Mutating a minibinder against proteasome assembly chaperone 3

Target sequence, from Chlamydomonadales, possibly a single domain of the protein: MDLSLGFPVKTKLYSRSICGTPTDFSFSAYDDHLLLIITQLGTSGTVIAASTDTAFNSSTPTYSTSVLMGKRDEPLLTICARRIMEAAGQAGCMRPMIICLGLRSHTPDALREVCTAVGEDNLWS

Starting binder, 92 residues: SNEIRVPPHVRLGGRLVLLSYIPEDVPITDEEFERLRQEVARELGRPVILVPIPLSRFHVSRPLGPEARRGADVDPERAQEVAQRIWRRIKQ

Structure prediction before any mutation:
């Protein structure tokens, strides 16, 4: 039997409307990290690294974020990233995540819809 | 220490998504990274989404399998070679 020796990257790709704008979603599960791309612009946009820290004596995980590239003075972006990371953590997915947010406008409504969409889509399973 | 790893992968809206694992001790500005993306896209002949990933936090060296290669229009080894060459030129 001639089997493929590679390790596939599990990926979910789809589109949905965010505040009336077609938006592409790509979720990829690598061995040591997750990649989530949410874009209306066809670019990576602002790139945020998010990770989970579970203290030894704490039942509640904490979530760290850092902006790797892009807009660093927009707190709504990091709030959105934390909520996405919280949803993944509540589903048992503890790998760090790279989140690319390439929206035309980072309004509270758009970012709220993104967070809702990610939660509804249950990308982590 | 100036090497990047650019495993190719999924397409998103007709764009090639490439991860760029960059050592944290090598500074890169947003402008330099956008130039890397533009020149890589030009040489590969495809629109590209390039994602910077700090190597010290994400030390993944597992090779990508044939299924992942089937998802890209570009030979992964060529994508790596092109990105590495342009990166070295930008950082000289």
């Amino acid at each position: 039997m001639d089997l493929s020796l590679g390790f596939p990257v599990k990926t979910k790709l789809y589109s949905r409307s965010i505040c009336g704008t077609p938006t592409d979603f790509s979720f990829s599960a690598y061995d040591d990290h997750l990649l989530l791309i949410i874009t209306q612009l066809g670019t990576s946009g602002t790139v945020i690294a998010a990770s989970t820290d579970t203290a030894f004596n704490s039942s509640t995980p904490t979530y760290s974020t850092s902006v790797l590239m892009g807009k660093r003075d927009e707190p709504l972006l990091t709030i959105c990233a934390r909520r996405i990371m919280e949803a993944a953590g509540q589903a048992g997915c503890m790998r760090p995540m790279i989140i690319c947010l390439g929206l035309r406008s980072h309004t509270p409504d758009a970012l709220r819809e993104v967070c809702t969409a990610v939660g509804e889509d249950n990308l982590w399973s | 220490s100036n090497e990047i790893r650019v495993p190719p992968h999924v397409r998103l809206g007709g764009r090639l998504v490439l991860l760029s694992y960059i050592p944290e001790d090598v500074p890169i500005t947003d402008e330099e990274f956008e130039r890397l993306r533009q020149e890589v896209a030009r040489e590969l002949g495809r629109p590209v989404i390039l994602v910077p990933i700090p190597l010290s936090r994400f030390h993944v060296s597992r090779p990508l399998g044939p299924e992942a290669r089937r998802g890209a229009d570009v030979d992964p080894e060529r994508a790596q070679e092109v990105a590495q060459r342009i990166w070295r030129r930008i950082k000289q």

The site was a face of the target's β-sheet, including Leu35, Ile37, Ile98 and Cys100, bordered by loops bearing Asp31, Asp32, Met69 and Arg72. All structures here, and every gain, loss or lack of change, came from computation rather than measurement. Each mutant was built on the best design so far, the incumbent, and compared with it.

The first mutant combined L12W and L64M, and predicted affinity fell. In the binder's first strand, Leu12 had rested on target Asp24, Ser26 and Ile37. Tryptophan also reached Leu13, Phe25 and Thr39, but binder Arg15 lost its hydrogen bond to the target's Gly42 backbone, perhaps displaced by the larger ring. Position 64 only grazed the target with either residue.

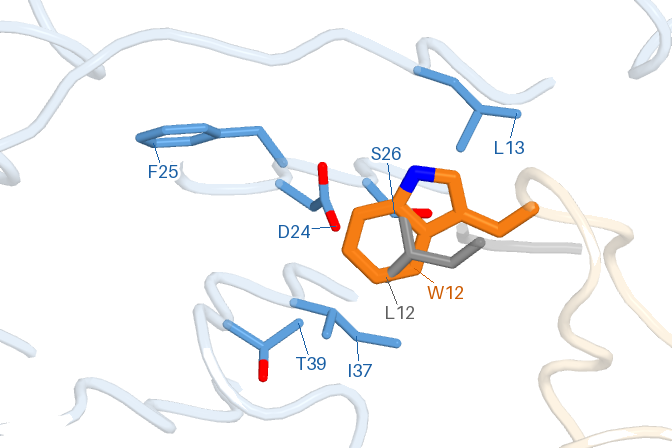
L12W (old side chain gray, new orange) is shown with target residues in blue, including Asp24, Ser26 and Ile37. These views use one predicted model apiece and draw its polar contacts as dashes; the description keeps to bonds found in a majority of the models.

P54V with F58Y was predicted to bind much worse. Pro54, in the third strand, had lain against target Leu68, which valine scarcely reached. In the following loop, Phe58 had covered target His33, Pro96 and Ile98, whereas tyrosine only brushed Asp32 and His33. Two neighboring patches of packing thus loosened together.

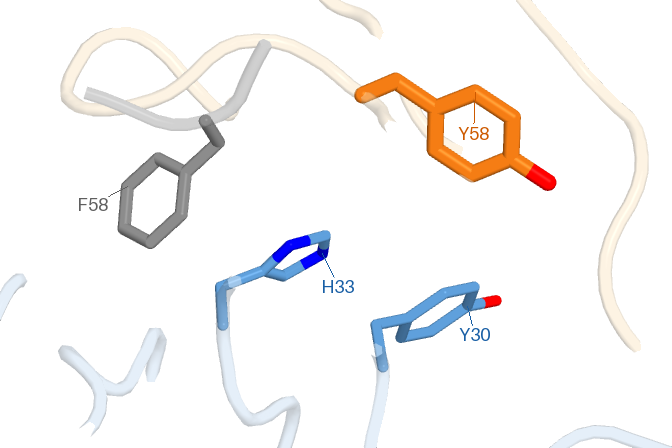
F58Y is shown near target Tyr30 and His33, with the old binder laid onto the new pose.

F58Y together with L64I and V82I was predicted to stabilize the complex. This time Tyr58 kept the phenylalanine's contacts, casting suspicion on P54V in the previous mutant. Neither isoleucine steadily touched the target, but binder Leu19 gained packing on target Leu35. No one mutation could be credited, and all three entered the incumbent.

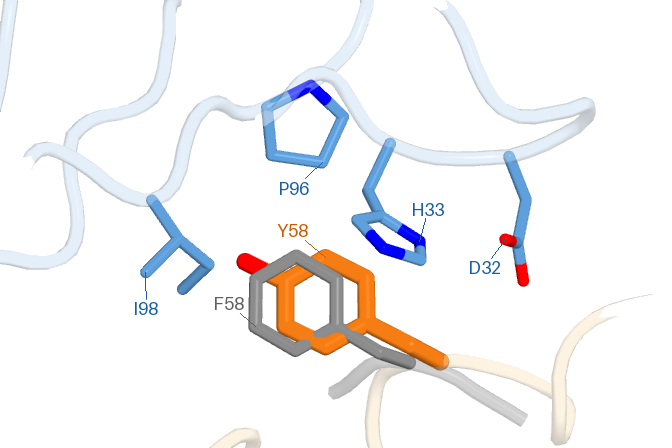
F58Y is shown with target Asp32, His33, Pro96 and Ile98.

With Y21W, Y58F and E67D, predicted affinity fell sharply. Tyr21, in the second strand, had packed against and hydrogen-bonded to target His33; tryptophan, lacking the hydroxyl, hardly touched it. Binder His9 and Val10 also left target Phe7. Phe58 still packed and position 67 had little contact to lose, making Y21W the likeliest cause.

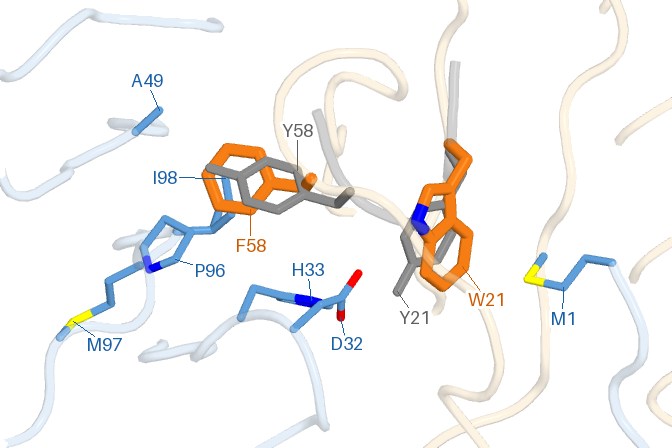
Y58F and Y21W are shown with target residues including His33, Pro96, Met97 and Ile98.

E67R alone was predicted to be harmful. Glu67, in the second helix, had merely grazed target Gly6, and arginine found no steady partner. The contacts did not explain the cost of this charge reversal.

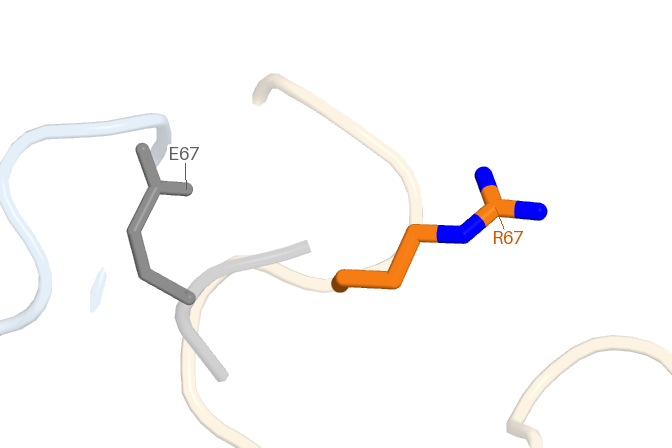
E67R is shown with the old binder laid onto the new pose and no target residue close enough to draw.

The combination of L50Q, H59R and S61N was predicted to destabilize the complex greatly. Third-strand Leu50 had made a backbone hydrogen bond to target Ser44, and loop residue His59 another to Asp32. Both disappeared, although Arg59 lay against Asp32, and Asn61 lost the serine's packing on target Tyr30. The binder shifted, and its His9 lost hydrogen bonds to target Ser28 and Tyr30.

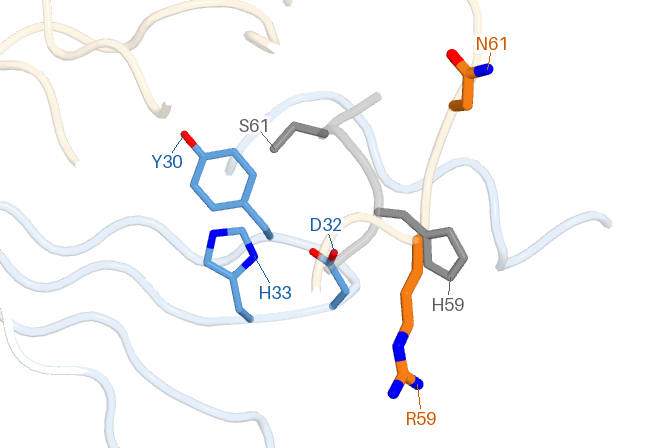
H59R and S61N are shown with target Tyr30, Asp32 and His33.

V51T and S61D also gave a large fall in predicted affinity. Threonine kept the valine's contact with target Cys100 but brought a hydroxyl to a nonpolar surface. Asp61, in the fourth strand, lost touch with target Tyr30 and may have been repelled by the nearby Asp31 and Asp32. Again the binder moved and His9 lost its hydrogen bonds.

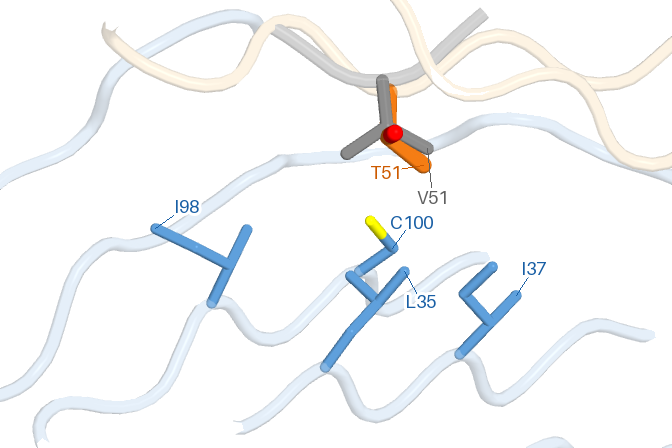
V51T is shown with target Leu35, Ile37, Ile98 and Cys100.

A mutant carrying H9Y, D30H and E67N was predicted to bind far worse. His9 had hydrogen-bonded to target Ser28 and Tyr30 while packing on Phe7 and Leu35. Asp30, in the first helix, had formed a salt bridge with target Arg72 and a hydrogen bond to the Gly70 backbone. Two polar anchors were thus replaced at once, but no reliable binding mode emerged to show the new contacts.

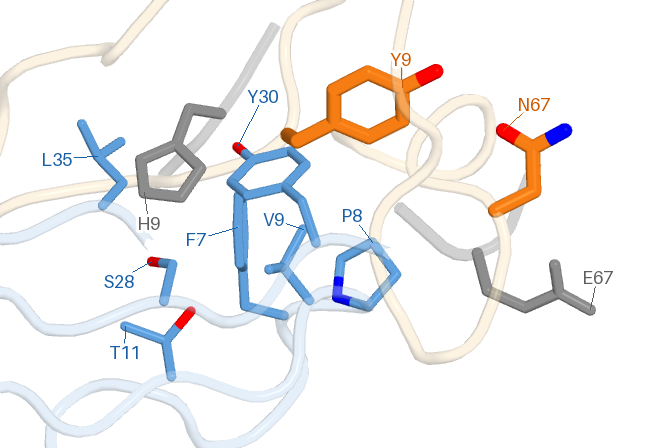
H9Y and E67N are shown with target residues including Phe7, Ser28, Tyr30 and Leu35.

R62M lowered predicted affinity. Fourth-strand Arg62, salt-bridged to target Asp31 in the starting design, only skimmed it in the incumbent, and methionine made no steady contact. Binder Ser61 gained a hydrogen bond to Asp31, but His9 lost its two. A positive charge near this acidic loop may have been useful even at a distance.

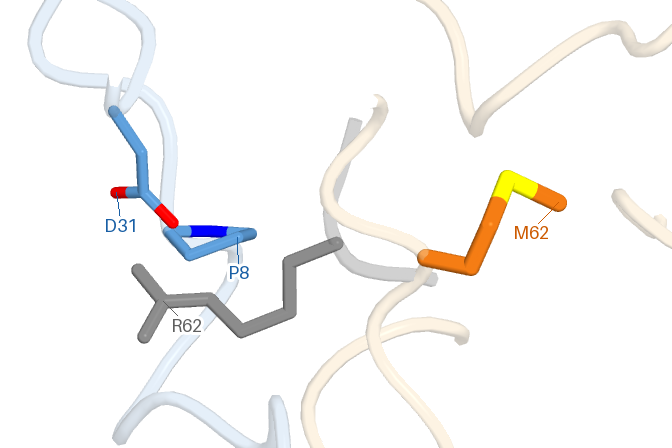
R62M is shown with target Pro8 and Asp31.

Y21D with R57E was predicted to be very harmful. Aspartate abandoned the tyrosine's contacts with target His33, and glutamate lost the faint contacts of loop residue Arg57. Both added negative charge, plausibly a poor match for the target's acidic loop. Binder Arg15 gained a salt bridge to target Asp24, while His9 again lost its bonds.

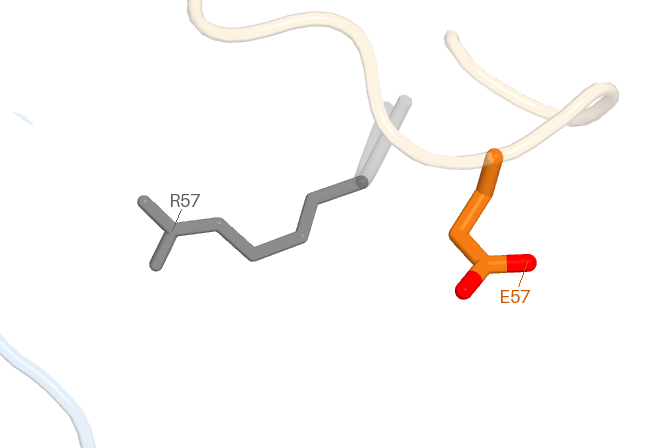
R57E is shown with the old binder laid onto the new pose and no target residue near enough to draw.

L12G by itself caused a steep drop in predicted affinity. Glycine gave up the leucine's packing on target Asp24, Ser26 and Ile37, the binder shifted, and His9 came loose. Removing the side chain probably left a gap and made the strand more flexible.

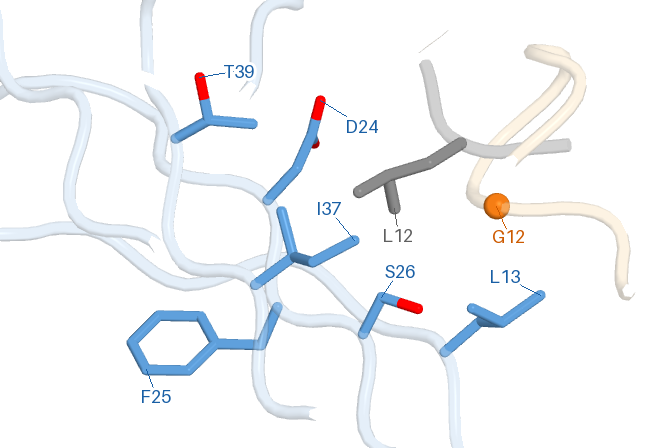
L12G is shown with target residues including Leu13, Asp24, Ser26 and Ile37.

P8G, D30E and I49F together were predicted to destabilize the complex severely. Third-strand Ile49 had sat on target Gly42, Thr43 and Ser44, and phenylalanine extended this to Ile37, Thr39 and Cys100. However, the longer Glu30 lost the salt bridge to target Arg72, Gly8 removed a rigid proline from the first strand, and the neighboring His9 lost its bonds. Broader packing evidently did not compensate.

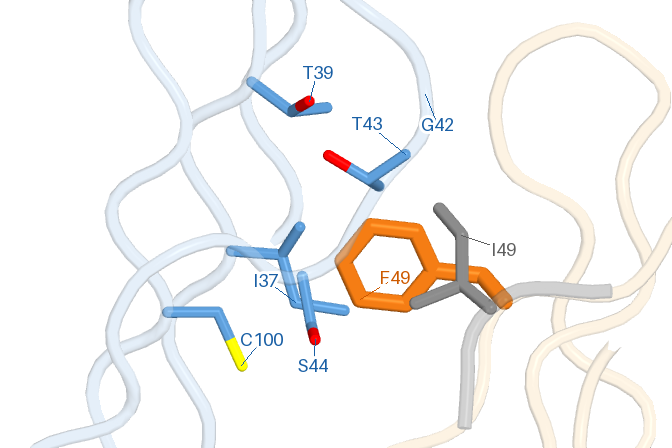
I49F is shown with target Ile37, Thr39, Gly42, Thr43, Ser44 and Cys100.

The mutant with P52D, P54M and S61M was predicted to bind much worse and could not be placed with confidence. Pro52 had packed on target Val47 and Met69, Pro54 on Leu68, and Ser61 on Tyr30. Aspartate would be costly to bury against such nonpolar residues, although its effect was not isolated.

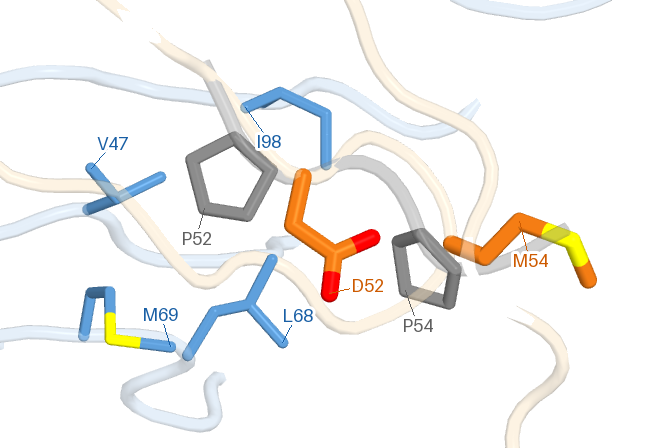
P54M and P52D are shown near target Val47, Leu68, Met69 and Ile98, with the mutant laid onto the earlier design's pose.

P7Q raised predicted affinity and was carried forward. Neither residue steadily touched the target, so the effect was presumably indirect, perhaps through a less constrained first strand. The binder shifted: Arg57 gained a salt bridge to target Asp32 and packing on His33, and Arg62 bonded to the target's Phe7 backbone. Binder His9 left Phe7 and Tyr30 but retained Ser28.

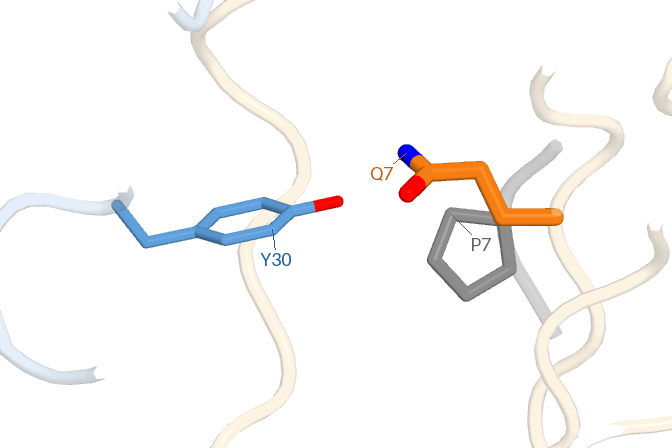
P7Q is shown with target Tyr30.

V26E with H59R was predicted to be helpful, and this mutant became the incumbent. Loop position 26 made no steady contact in either form. His59 had hydrogen-bonded to target Asp32; arginine instead packed on Phe7 and formed a salt bridge with Asp31, a partner that binder Arg62 gave up. Binder Val60 and Arg62 now paired backbone to backbone with target Phe7, as β-strands do. H59R seemed the likelier contributor, but its earlier appearance in a much poorer mutant suggested that context mattered.

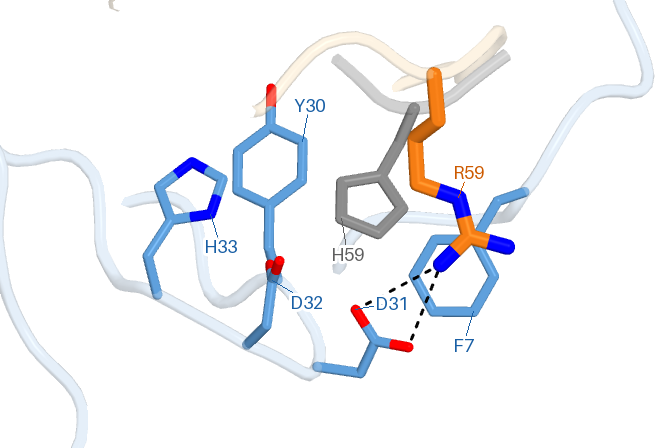
H59R is shown with target Phe7, Tyr30, Asp31, Asp32 and His33.

Predicted affinity fell markedly with V10A and D30V. Alanine was too short to keep the valine's packing on target Leu13. Val30 still touched target Met69 but, without a carboxylate, engaged neither Arg72 nor the Gly70 backbone. Binder His9 recovered contacts, while Arg57 lost its salt bridge.

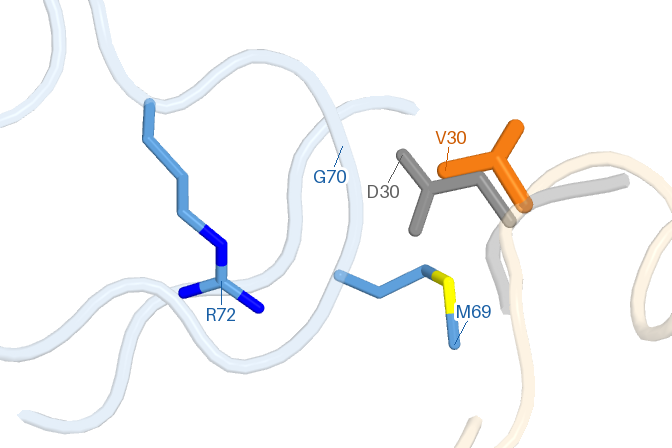
D30V is shown with target Met69, Gly70 and Arg72.

R57Y, R59Q and V60L were predicted to bind far worse. Tyr57 packed on target His33, Pro96 and Ile98, and Leu60 on Asp32, but the salt bridges of both arginines were gone. So was the backbone pairing of binder positions 60 and 62 with target Phe7 and Val9. Nonpolar contact was apparently a poor substitute for this polar network.

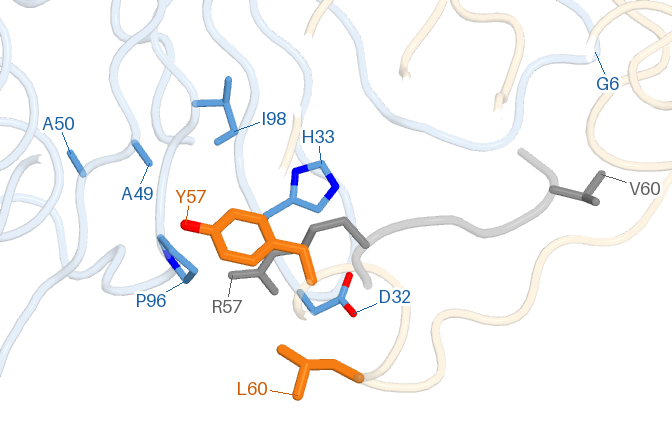
R57Y and V60L are shown with target residues including Asp32, His33, Pro96 and Ile98.

The best design carried P7Q, V26E, F58Y, H59R, L64I and V82I. It had a confidently modelled interface and was predicted to bind far better than the starting design.

Final sequence: SNEIRVQPHVRLGGRLVLLSYIPEDEPITDEEFERLRQEVARELGRPVILVPIPLSRYRVSRPIGPEARRGADVDPERAQEIAQRIWRRIKQ

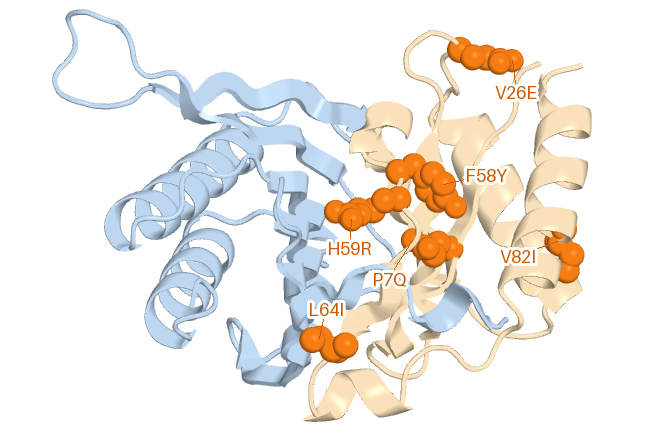
The final complex is shown with the target pale blue, the binder pale orange and the mutated side chains as orange spheres.

The predictions favored a nonpolar center with polar anchors around it. Binder Leu12 and Val17 covered target Ile37, Ile49 lay on the Gly42 loop, Val51 met Cys100, and Pro52 rested on Val47 and Met69. At the edges, the favored residues were aspartate at binder position 30 for target Arg72, histidine at 9 for Ser28, and arginines at 57 and 59 for Asp32 and Asp31. Binder positions 60, 62 and 64 paired through their backbones with target Phe7, Val9 and Thr11.

The predictions argued against stripping the side chain from binder position 12 and, less directly because the mutations came in groups, against bulky aromatics at 12 or 49, polar residues at 51 or 52, replacing Tyr21, Asp30 or Pro54, and acids near the target's acidic loop. They favored moderately sized nonpolar side chains on the sheet, complementary charges at its rim, and intact backbone pairing with the target's N-terminal strand.